The target is the bacterial small ribosomal subunit protein uS17: MPKRMLQGTVVSDKQDKTVIVRVERRFTHPLLKKTVRRTKNYHAHDESNEFSVGDIVWIEEHRPISRLKRWAVARGEKRAK

The starting antibody Fv, numbered sequentially along each chain, is: VH: QVQLVQSGGGLVKPGGSLRLSCAASGFTSGNIYYSWIRQAPGKGLEWVSDISVNNGYKEYADFVKGRLTISRDNVKNSMYLHMNSLRVEDTAVYYCARYTSSSAVWGQGTLVTVSA VL: EIVMTQSPGTLSLSPGETATLSCRASQMVDSSGLAWYQQRRGQAPRLLIYGDGKRATDTPDRFRGSGSGTDFILTISRLEPEDFAVYYCQYFGDDGWTFGQGTKLEIK

All structures and binding changes here are computed predictions, not laboratory measurements.

Q: Can a variant with light-chain Gly33→Pro in CDR-L1 and framework Tyr50→Asp out-bind the parent sequence (the best design so far) in prediction?

A: No, it is predicted to fall short. Neither design has a reliable placement on the target, so contacts cannot explain the difference.

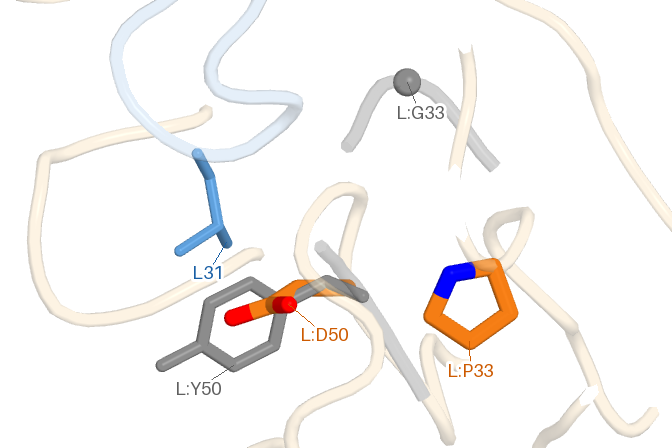
Light-chain Tyr50→Asp and Gly33→Pro are overlaid near target Leu31, with old side chains gray, new ones orange and target residues blue. Each close-up shows one of several predicted models, with close polar atoms joined by dashes; only those that persist from model to model count as bonds in the text.

Q: Is it true that heavy-chain Tyr33→Ser in CDR-H1 and light-chain Trp97→Leu in CDR-L3 would leave predicted binding unaffected?

A: No, predicted binding would drop. Both edits remove aromatic rings, but with the pose still uncertain, no particular contact can be blamed.

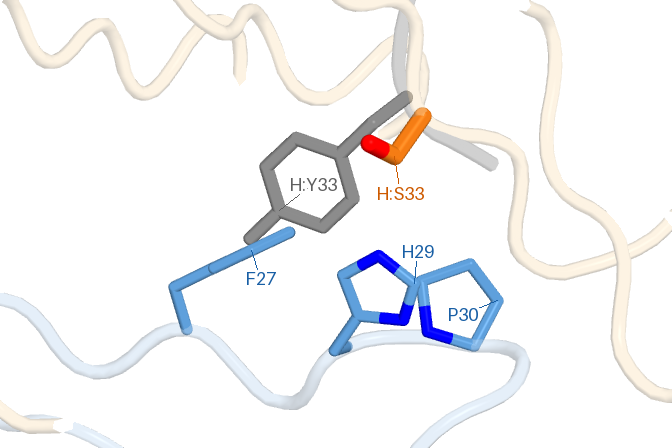
Heavy-chain Tyr33→Ser is overlaid near target Phe27, His29 and Pro30.

Q: Consider light-chain Gly33→Ser, Gly51→Asp and Gly93→Thr, one in each CDR. Do they raise, lower or preserve predicted binding?

A: They lower it, by the prediction. Replacing glycines restricts backbone freedom, which might matter, but there is no dependable pose to confirm this.

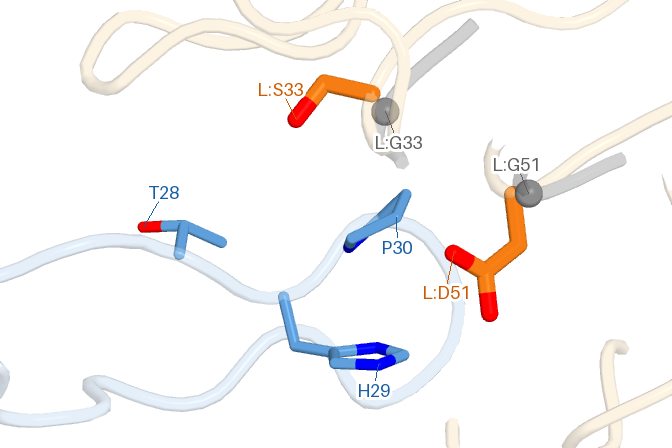
Light-chain Gly33→Ser and Gly51→Asp are overlaid near target Thr28, His29 and Pro30.

Q: Is the heavy-chain Ser101→Arg variant, edited in CDR-H3, expected to out-bind the parent sequence?

A: Yes, it is, and it becomes the parent sequence. A defined pose emerges. Arg101 hydrogen-bonds to the backbone of target Asp13 and Gln15 and rests against Lys14, Gln15 and Asn49. The longer side chain probably anchors the antibody by reaching a target loop that serine could not.

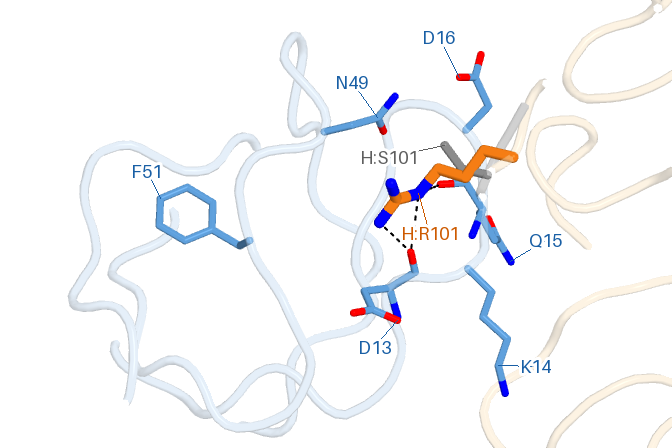
Heavy-chain Ser101→Arg is shown with target Asp13, Lys14, Gln15 and Asn49.

Q: Would heavy-chain Tyr33→Trp in CDR-H1 leave predicted binding unaffected?

A: Yes, essentially unaffected in the prediction, so the edit is not kept. Both rings hydrogen-bond to target Asp13 and pack against Asp13 and Lys14, and tryptophan also reaches Val53. Heavy-chain gains may be offset by lost light-chain contacts with target Leu68 and Ser12. Either aromatic donor seems to serve.

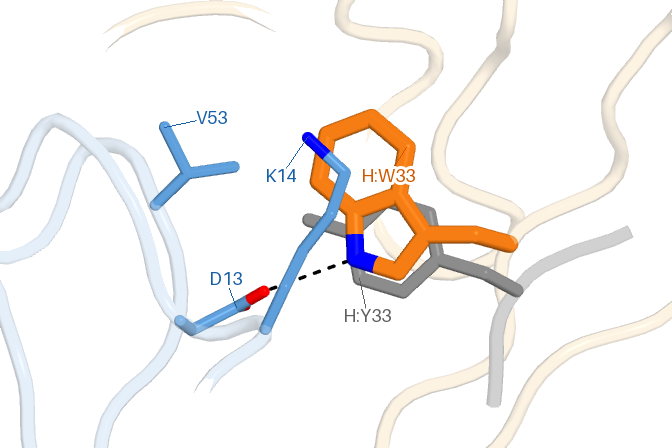
Heavy-chain Tyr33→Trp is shown with target Asp13, Lys14 and Val53.

Q: Consider heavy-chain Tyr33→Trp, Tyr57→Lys and Arg101→His, one in each CDR. Do they raise, lower or preserve predicted binding?

A: They raise predicted binding, and all three enter the parent sequence. Lys57 trades tyrosine's packing on target Val53 for a hydrogen bond to the Val11 backbone. His101 keeps arginine's two backbone bonds and its Asn49 contact, though not its packing on Lys14 and Gln15. Trp33 holds the Asp13 bond, and heavy-chain Asn54 gains one to target Ser52. Since Trp33 alone was neutral, the benefit probably involves the other edits, whose shares cannot be separated.

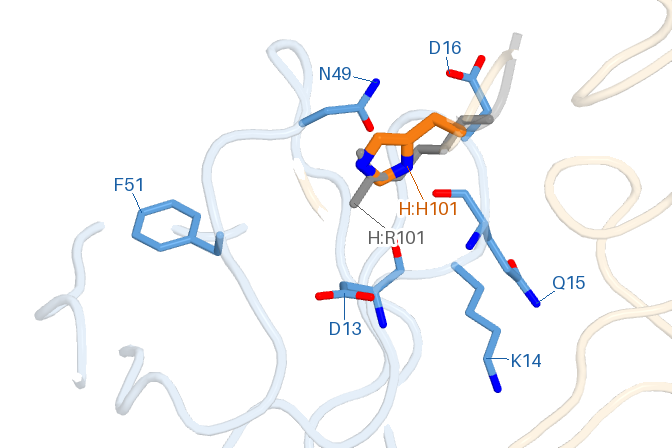
Heavy-chain Arg101→His is shown with target Asp13, Lys14, Gln15 and Asn49.

Q: Can a variant with heavy-chain Tyr99→Leu in CDR-H3 and light-chain Ser32→Leu in CDR-L1 out-bind the parent sequence in prediction?

A: No, it is predicted to fall far short and loses its defined pose. Tyr99 lay against target Lys14, while Ser32 hydrogen-bonded to Gln15 and Thr18 and paired backbone to backbone with Asp16. Leucine offers neither a flat ring nor a polar side chain, so either edit could be responsible.

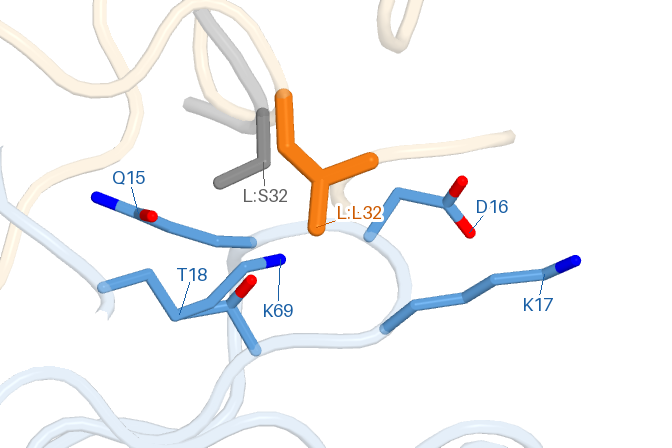
Light-chain Ser32→Leu is overlaid near target Gln15, Asp16 and Thr18.

Q: Is it true that light-chain Phe92→Asp in CDR-L3 would leave predicted binding unaffected?

A: No, predicted binding would drop, so Phe92 stays. Aspartate keeps the backbone bond to target Gln15 and adds a salt bridge with Lys14. However, light-chain Tyr91 loses its bond to target Gln15, and Ser32 its pairing with Asp16. The new charge pair apparently cannot repay that disruption and the cost of stripping water from a carboxylate.

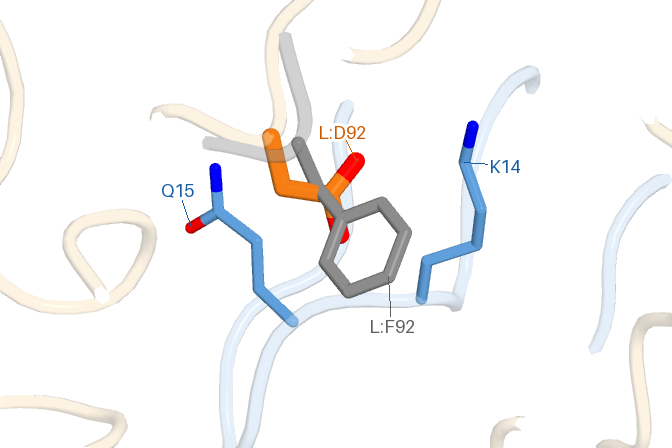
Light-chain Phe92→Asp is shown with target Lys14 and Gln15.

Q: Consider heavy-chain Ser52→Asp in CDR-H2, with light-chain Gly33→Asp in CDR-L1 and Gly51→Gln in CDR-L2. Do they raise, lower or preserve predicted binding?

A: They lower it sharply in the prediction, and no reliable pose remains. The three small residues only grazed target Val53, Gln15 and Asp16, respectively. Larger groups may crowd the interface or bring negative charge too near target Asp16, but no edit is isolated.

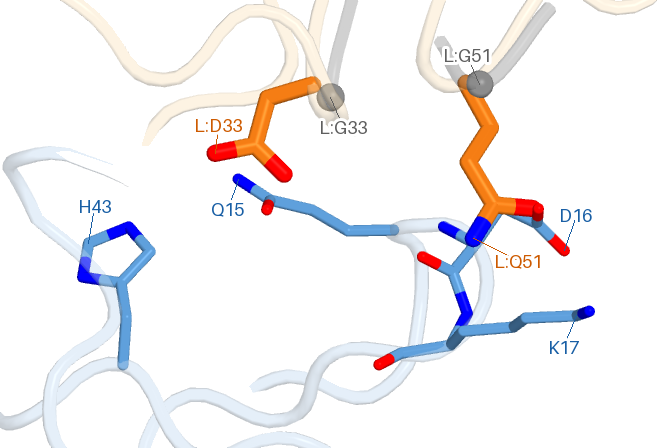
Light-chain Gly51→Gln and Gly33→Asp are overlaid near target Gln15, Asp16 and Lys17.

Q: Is a variant with heavy-chain Asn55→Gln in CDR-H2, plus light-chain Phe92→Tyr and Asp95→Leu in CDR-L3, expected to out-bind the parent sequence?

A: No, it is expected to fall short. Gln55 still packs on target Val53 but loses asparagine's bond to that backbone. Tyr92 keeps phenylalanine's contacts, while Leu95 gives up a faint contact with target Lys14. Removing an acid near that lysine may hurt, though the cause remains uncertain.

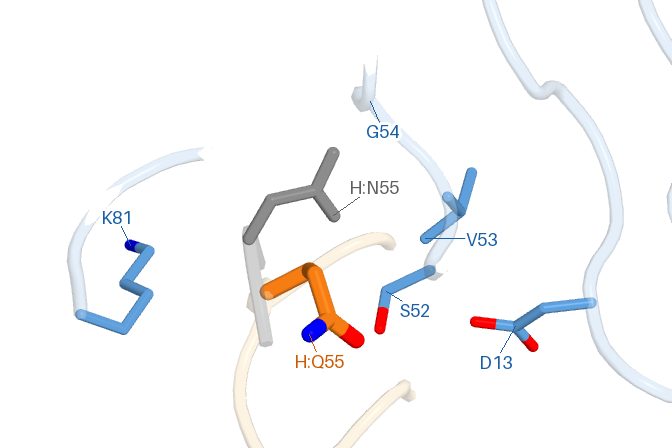
Heavy-chain Asn55→Gln is shown with target Ser52, Val53 and Lys81.

Q: Would heavy-chain Asn54→Asp in CDR-H2 and Tyr99→Glu in CDR-H3 leave predicted binding unaffected?

A: No, predicted binding would drop steeply. Asp54 loses asparagine's hydrogen bond to target Ser52 and now only brushes it. Glu99 abandons tyrosine's packing on target Lys14 and finds no lasting partner, despite its complementary charge. Both acids plausibly pay for leaving water with little in return.

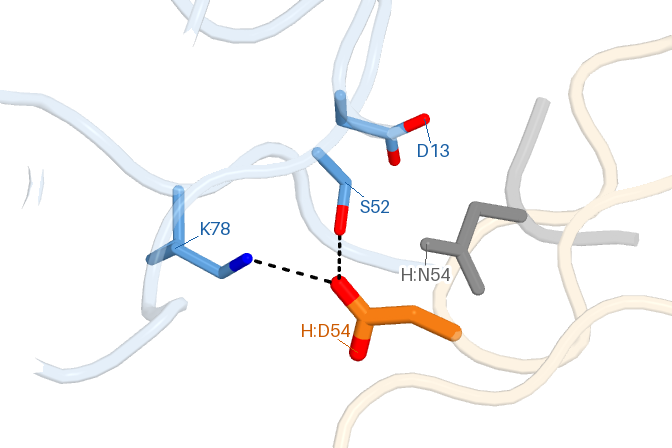
Heavy-chain Asn54→Asp is shown with target Asp13, Ser52 and Lys78.

Q: Consider light-chain Met28→Asp in CDR-L1. Does it raise, lower or preserve predicted binding?

A: It preserves predicted binding and is not adopted. Packing against target Arg67 becomes a salt bridge with the same residue. This position probably lies at the exposed rim, where water weakens charge pairs and the exchange is roughly even.

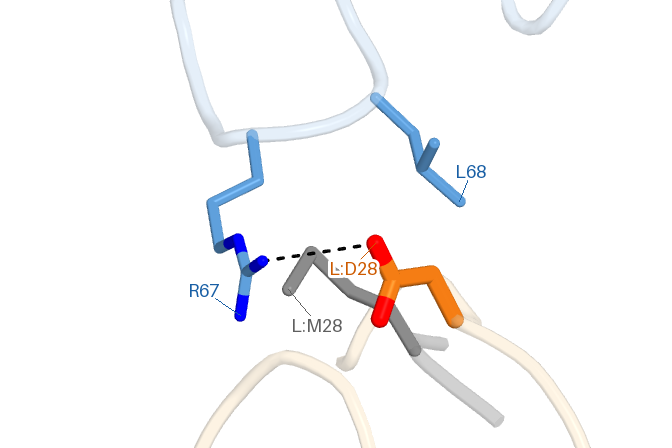
Light-chain Met28→Asp is shown with target Arg67 and Leu68.

Q: Can a variant with light-chain Tyr91→Arg and Phe92→Leu, both in CDR-L3, out-bind the parent sequence in prediction?

A: No, it is predicted to fall short. Leu92 retains phenylalanine's contacts with target Lys14 and Gln15, but Arg91 loses tyrosine's bond to Gln15 and settles on nothing else. Heavy-chain His101 also shifts from the target backbone to Asp16. The missing Tyr91 bond is a reasonable suspect, though the edits are not separated.

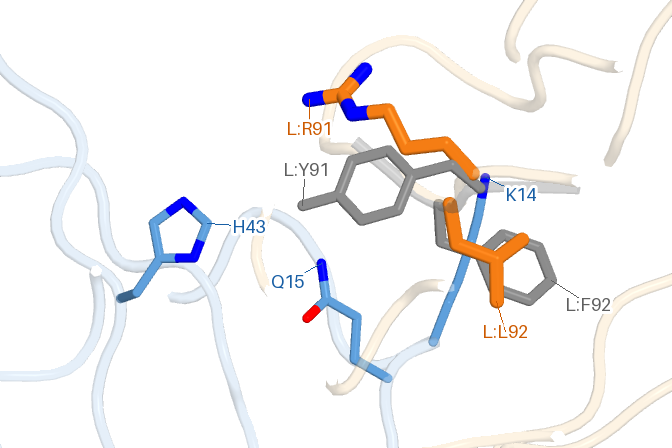
Light-chain Phe92→Leu and Tyr91→Arg are shown with target Lys14, Gln15 and His43.

Q: Is it true that light-chain Ser32→Asn in CDR-L1 and framework Tyr50→Phe would leave predicted binding unaffected?

A: Yes, predicted binding is essentially unaffected, and the parent sequence stands. Asn32 loses the bond to target Gln15 but keeps the Thr18 bond and the backbone pairing with Asp16. Phe50 lies against target Asp16 as tyrosine did. A compact polar residue at 32 and a ring at 50 appear sufficient.

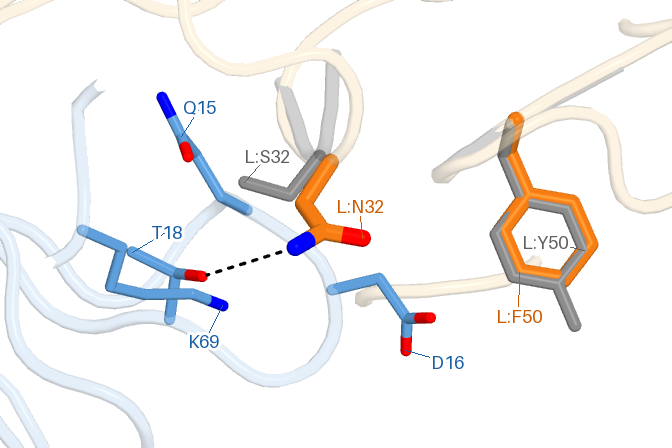
Light-chain Ser32→Asn and Tyr50→Phe are shown with target Gln15, Asp16 and Thr18.

Q: Consider heavy-chain Tyr99→Lys in CDR-H3, with light-chain Asp30→Asn in CDR-L1 and Asp94→Glu in CDR-L3. Do they raise, lower or preserve predicted binding?

A: They lower predicted binding, despite new contacts. Asn30 adds bonds to target Gln15 and His43, Glu94 keeps the Asn41 bond and reaches Ile20, and Lys99 bonds to the Lys14 backbone. Yet Lys99 also replaces a ring with a like charge beside that lysine, and heavy-chain Asn54 and His101 each lose a bond. These costs may outweigh the gains.

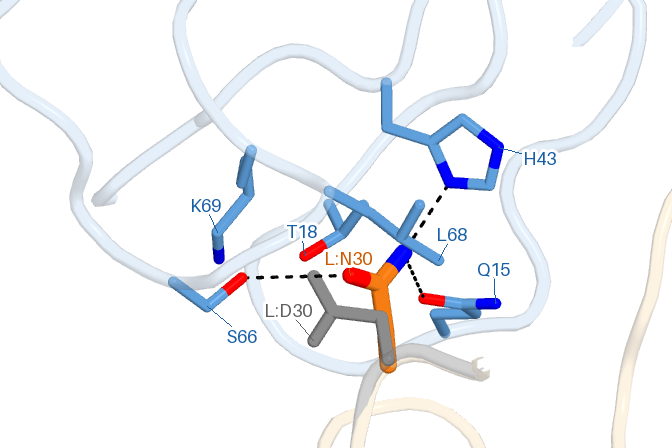
Light-chain Asp30→Asn is shown with target Gln15, His43, Ser66 and Leu68.

Q: Is a variant with heavy-chain Trp33→Met in CDR-H1 and Ser52→Trp in CDR-H2 expected to out-bind the parent sequence?

A: No, it is expected to fall far short, with no dependable pose. Methionine cannot donate tryptophan's hydrogen bond to target Asp13 or match its flat face against Lys14 and Val53. Trp52 also adds bulk where serine just skimmed target Val53. Either change could unseat the antibody.

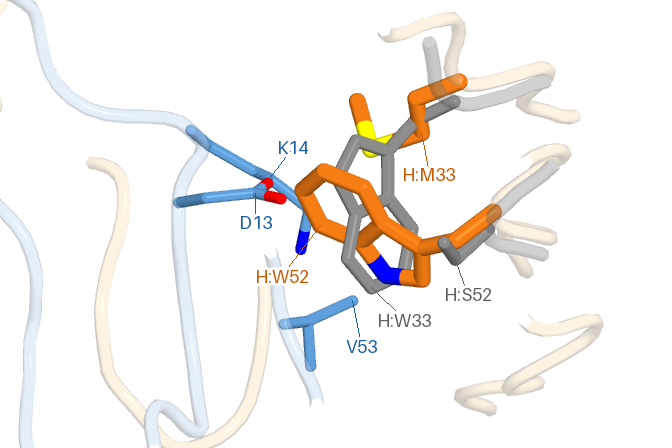
Heavy-chain Trp33→Met and Ser52→Trp are overlaid near target Asp13, Lys14 and Val53.

Q: Would heavy-chain Asn55→His in CDR-H2 and light-chain Gly93→Val in CDR-L3 leave predicted binding unaffected?

A: No, predicted binding would rise, and both edits join the parent sequence. His55 packs on target Val53 without asparagine's backbone bond or Lys81 contact, while Val93 only grazes Ile20. Heavy-chain Lys57 gains packing on target Val53, and light-chain Asp94 on Ile20, although bonds to target Ser52 and Ser66 disappear. Better coverage of nonpolar surface may help, but the contacts do not clearly explain the gain.

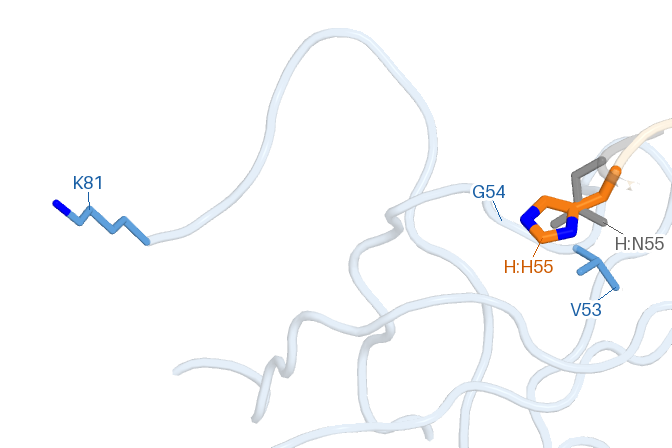
Heavy-chain Asn55→His is shown with target Val53, Gly54 and Lys81.

Q: Consider heavy-chain His55→Tyr in CDR-H2. Does it raise, lower or preserve predicted binding?

A: It preserves predicted binding, so His55 stays. Tyrosine extends the packing from target Val53 to Gly54 and Arg79, but heavy-chain His101 loses its bonds to the backbone of target Asp13 and Gln15. The gain and loss may cancel.

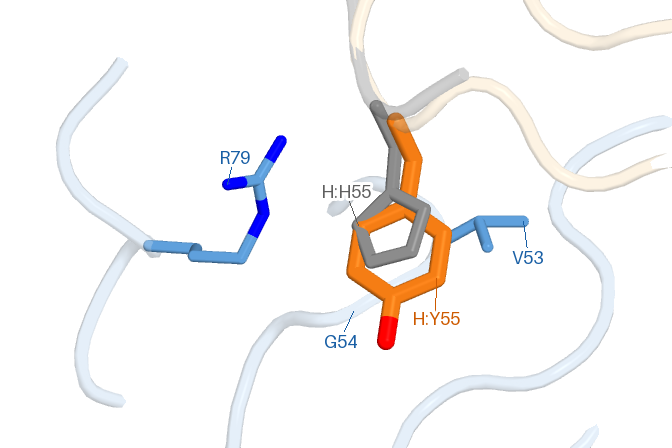
Heavy-chain His55→Tyr is shown with target Val53, Gly54 and Arg79.

The best design overall carries heavy-chain Tyr33→Trp, Asn55→His, Tyr57→Lys and Ser101→His, with light-chain Gly93→Val. It is predicted to bind far better than the start, with moderate confidence in its interface.

Its sequence is: VH: QVQLVQSGGGLVKPGGSLRLSCAASGFTSGNIWYSWIRQAPGKGLEWVSDISVNHGKKEYADFVKGRLTISRDNVKNSMYLHMNSLRVEDTAVYYCARYTHSSAVWGQGTLVTVSA VL: EIVMTQSPGTLSLSPGETATLSCRASQMVDSSGLAWYQQRRGQAPRLLIYGDGKRATDTPDRFRGSGSGTDFILTISRLEPEDFAVYYCQYFVDDGWTFGQGTKLEIK

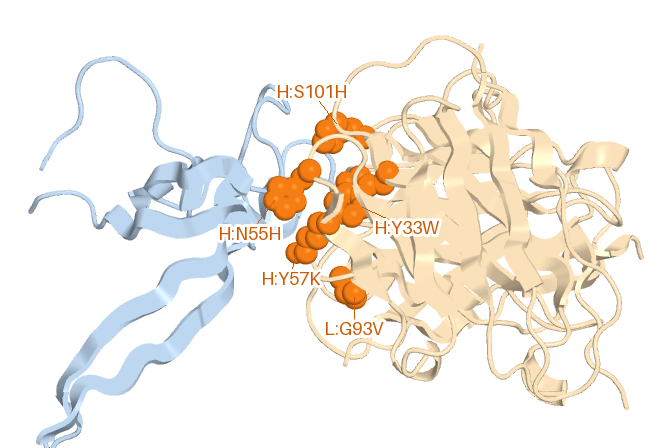
The whole final complex shows the target in pale blue, the binder in pale orange and side chains that differ from the start as orange spheres.

The predictions favor a binder that surrounds the target loop from Asp13 to Lys17. At heavy-chain 101, they favor a donor such as histidine or arginine that reaches the loop's backbone, and at heavy-chain 33, an aromatic donor for target Asp13. Target Lys14 is flanked by heavy-chain Trp33 and Tyr99 and light-chain Phe92, with salt bridges from heavy-chain Asp50 and Glu59. Target Gln15 takes hydrogen bonds from light-chain Tyr91 and Ser32, where a compact polar residue also serves Thr18. Target Asp16 meets a ring at light-chain 50 and a salt bridge from light-chain Lys54.

Beside this loop, the favored design covers target Val53 with heavy-chain Trp33, His55 and Lys57, the last also bonding to the Val11 backbone. Light-chain Asp94 meets target Ile20 and Asn41.

The predictions discourage trading the rings around target Lys14 for charges, even complementary ones. Variants that replaced heavy-chain Tyr99, or enlarged heavy-chain Ser52 or light-chain Gly33 or Gly51, all fared worse, though always with other edits present. Added salt bridges and hydrogen bonds do not ensure better predicted binding, especially when they disturb the existing hold on the target loop.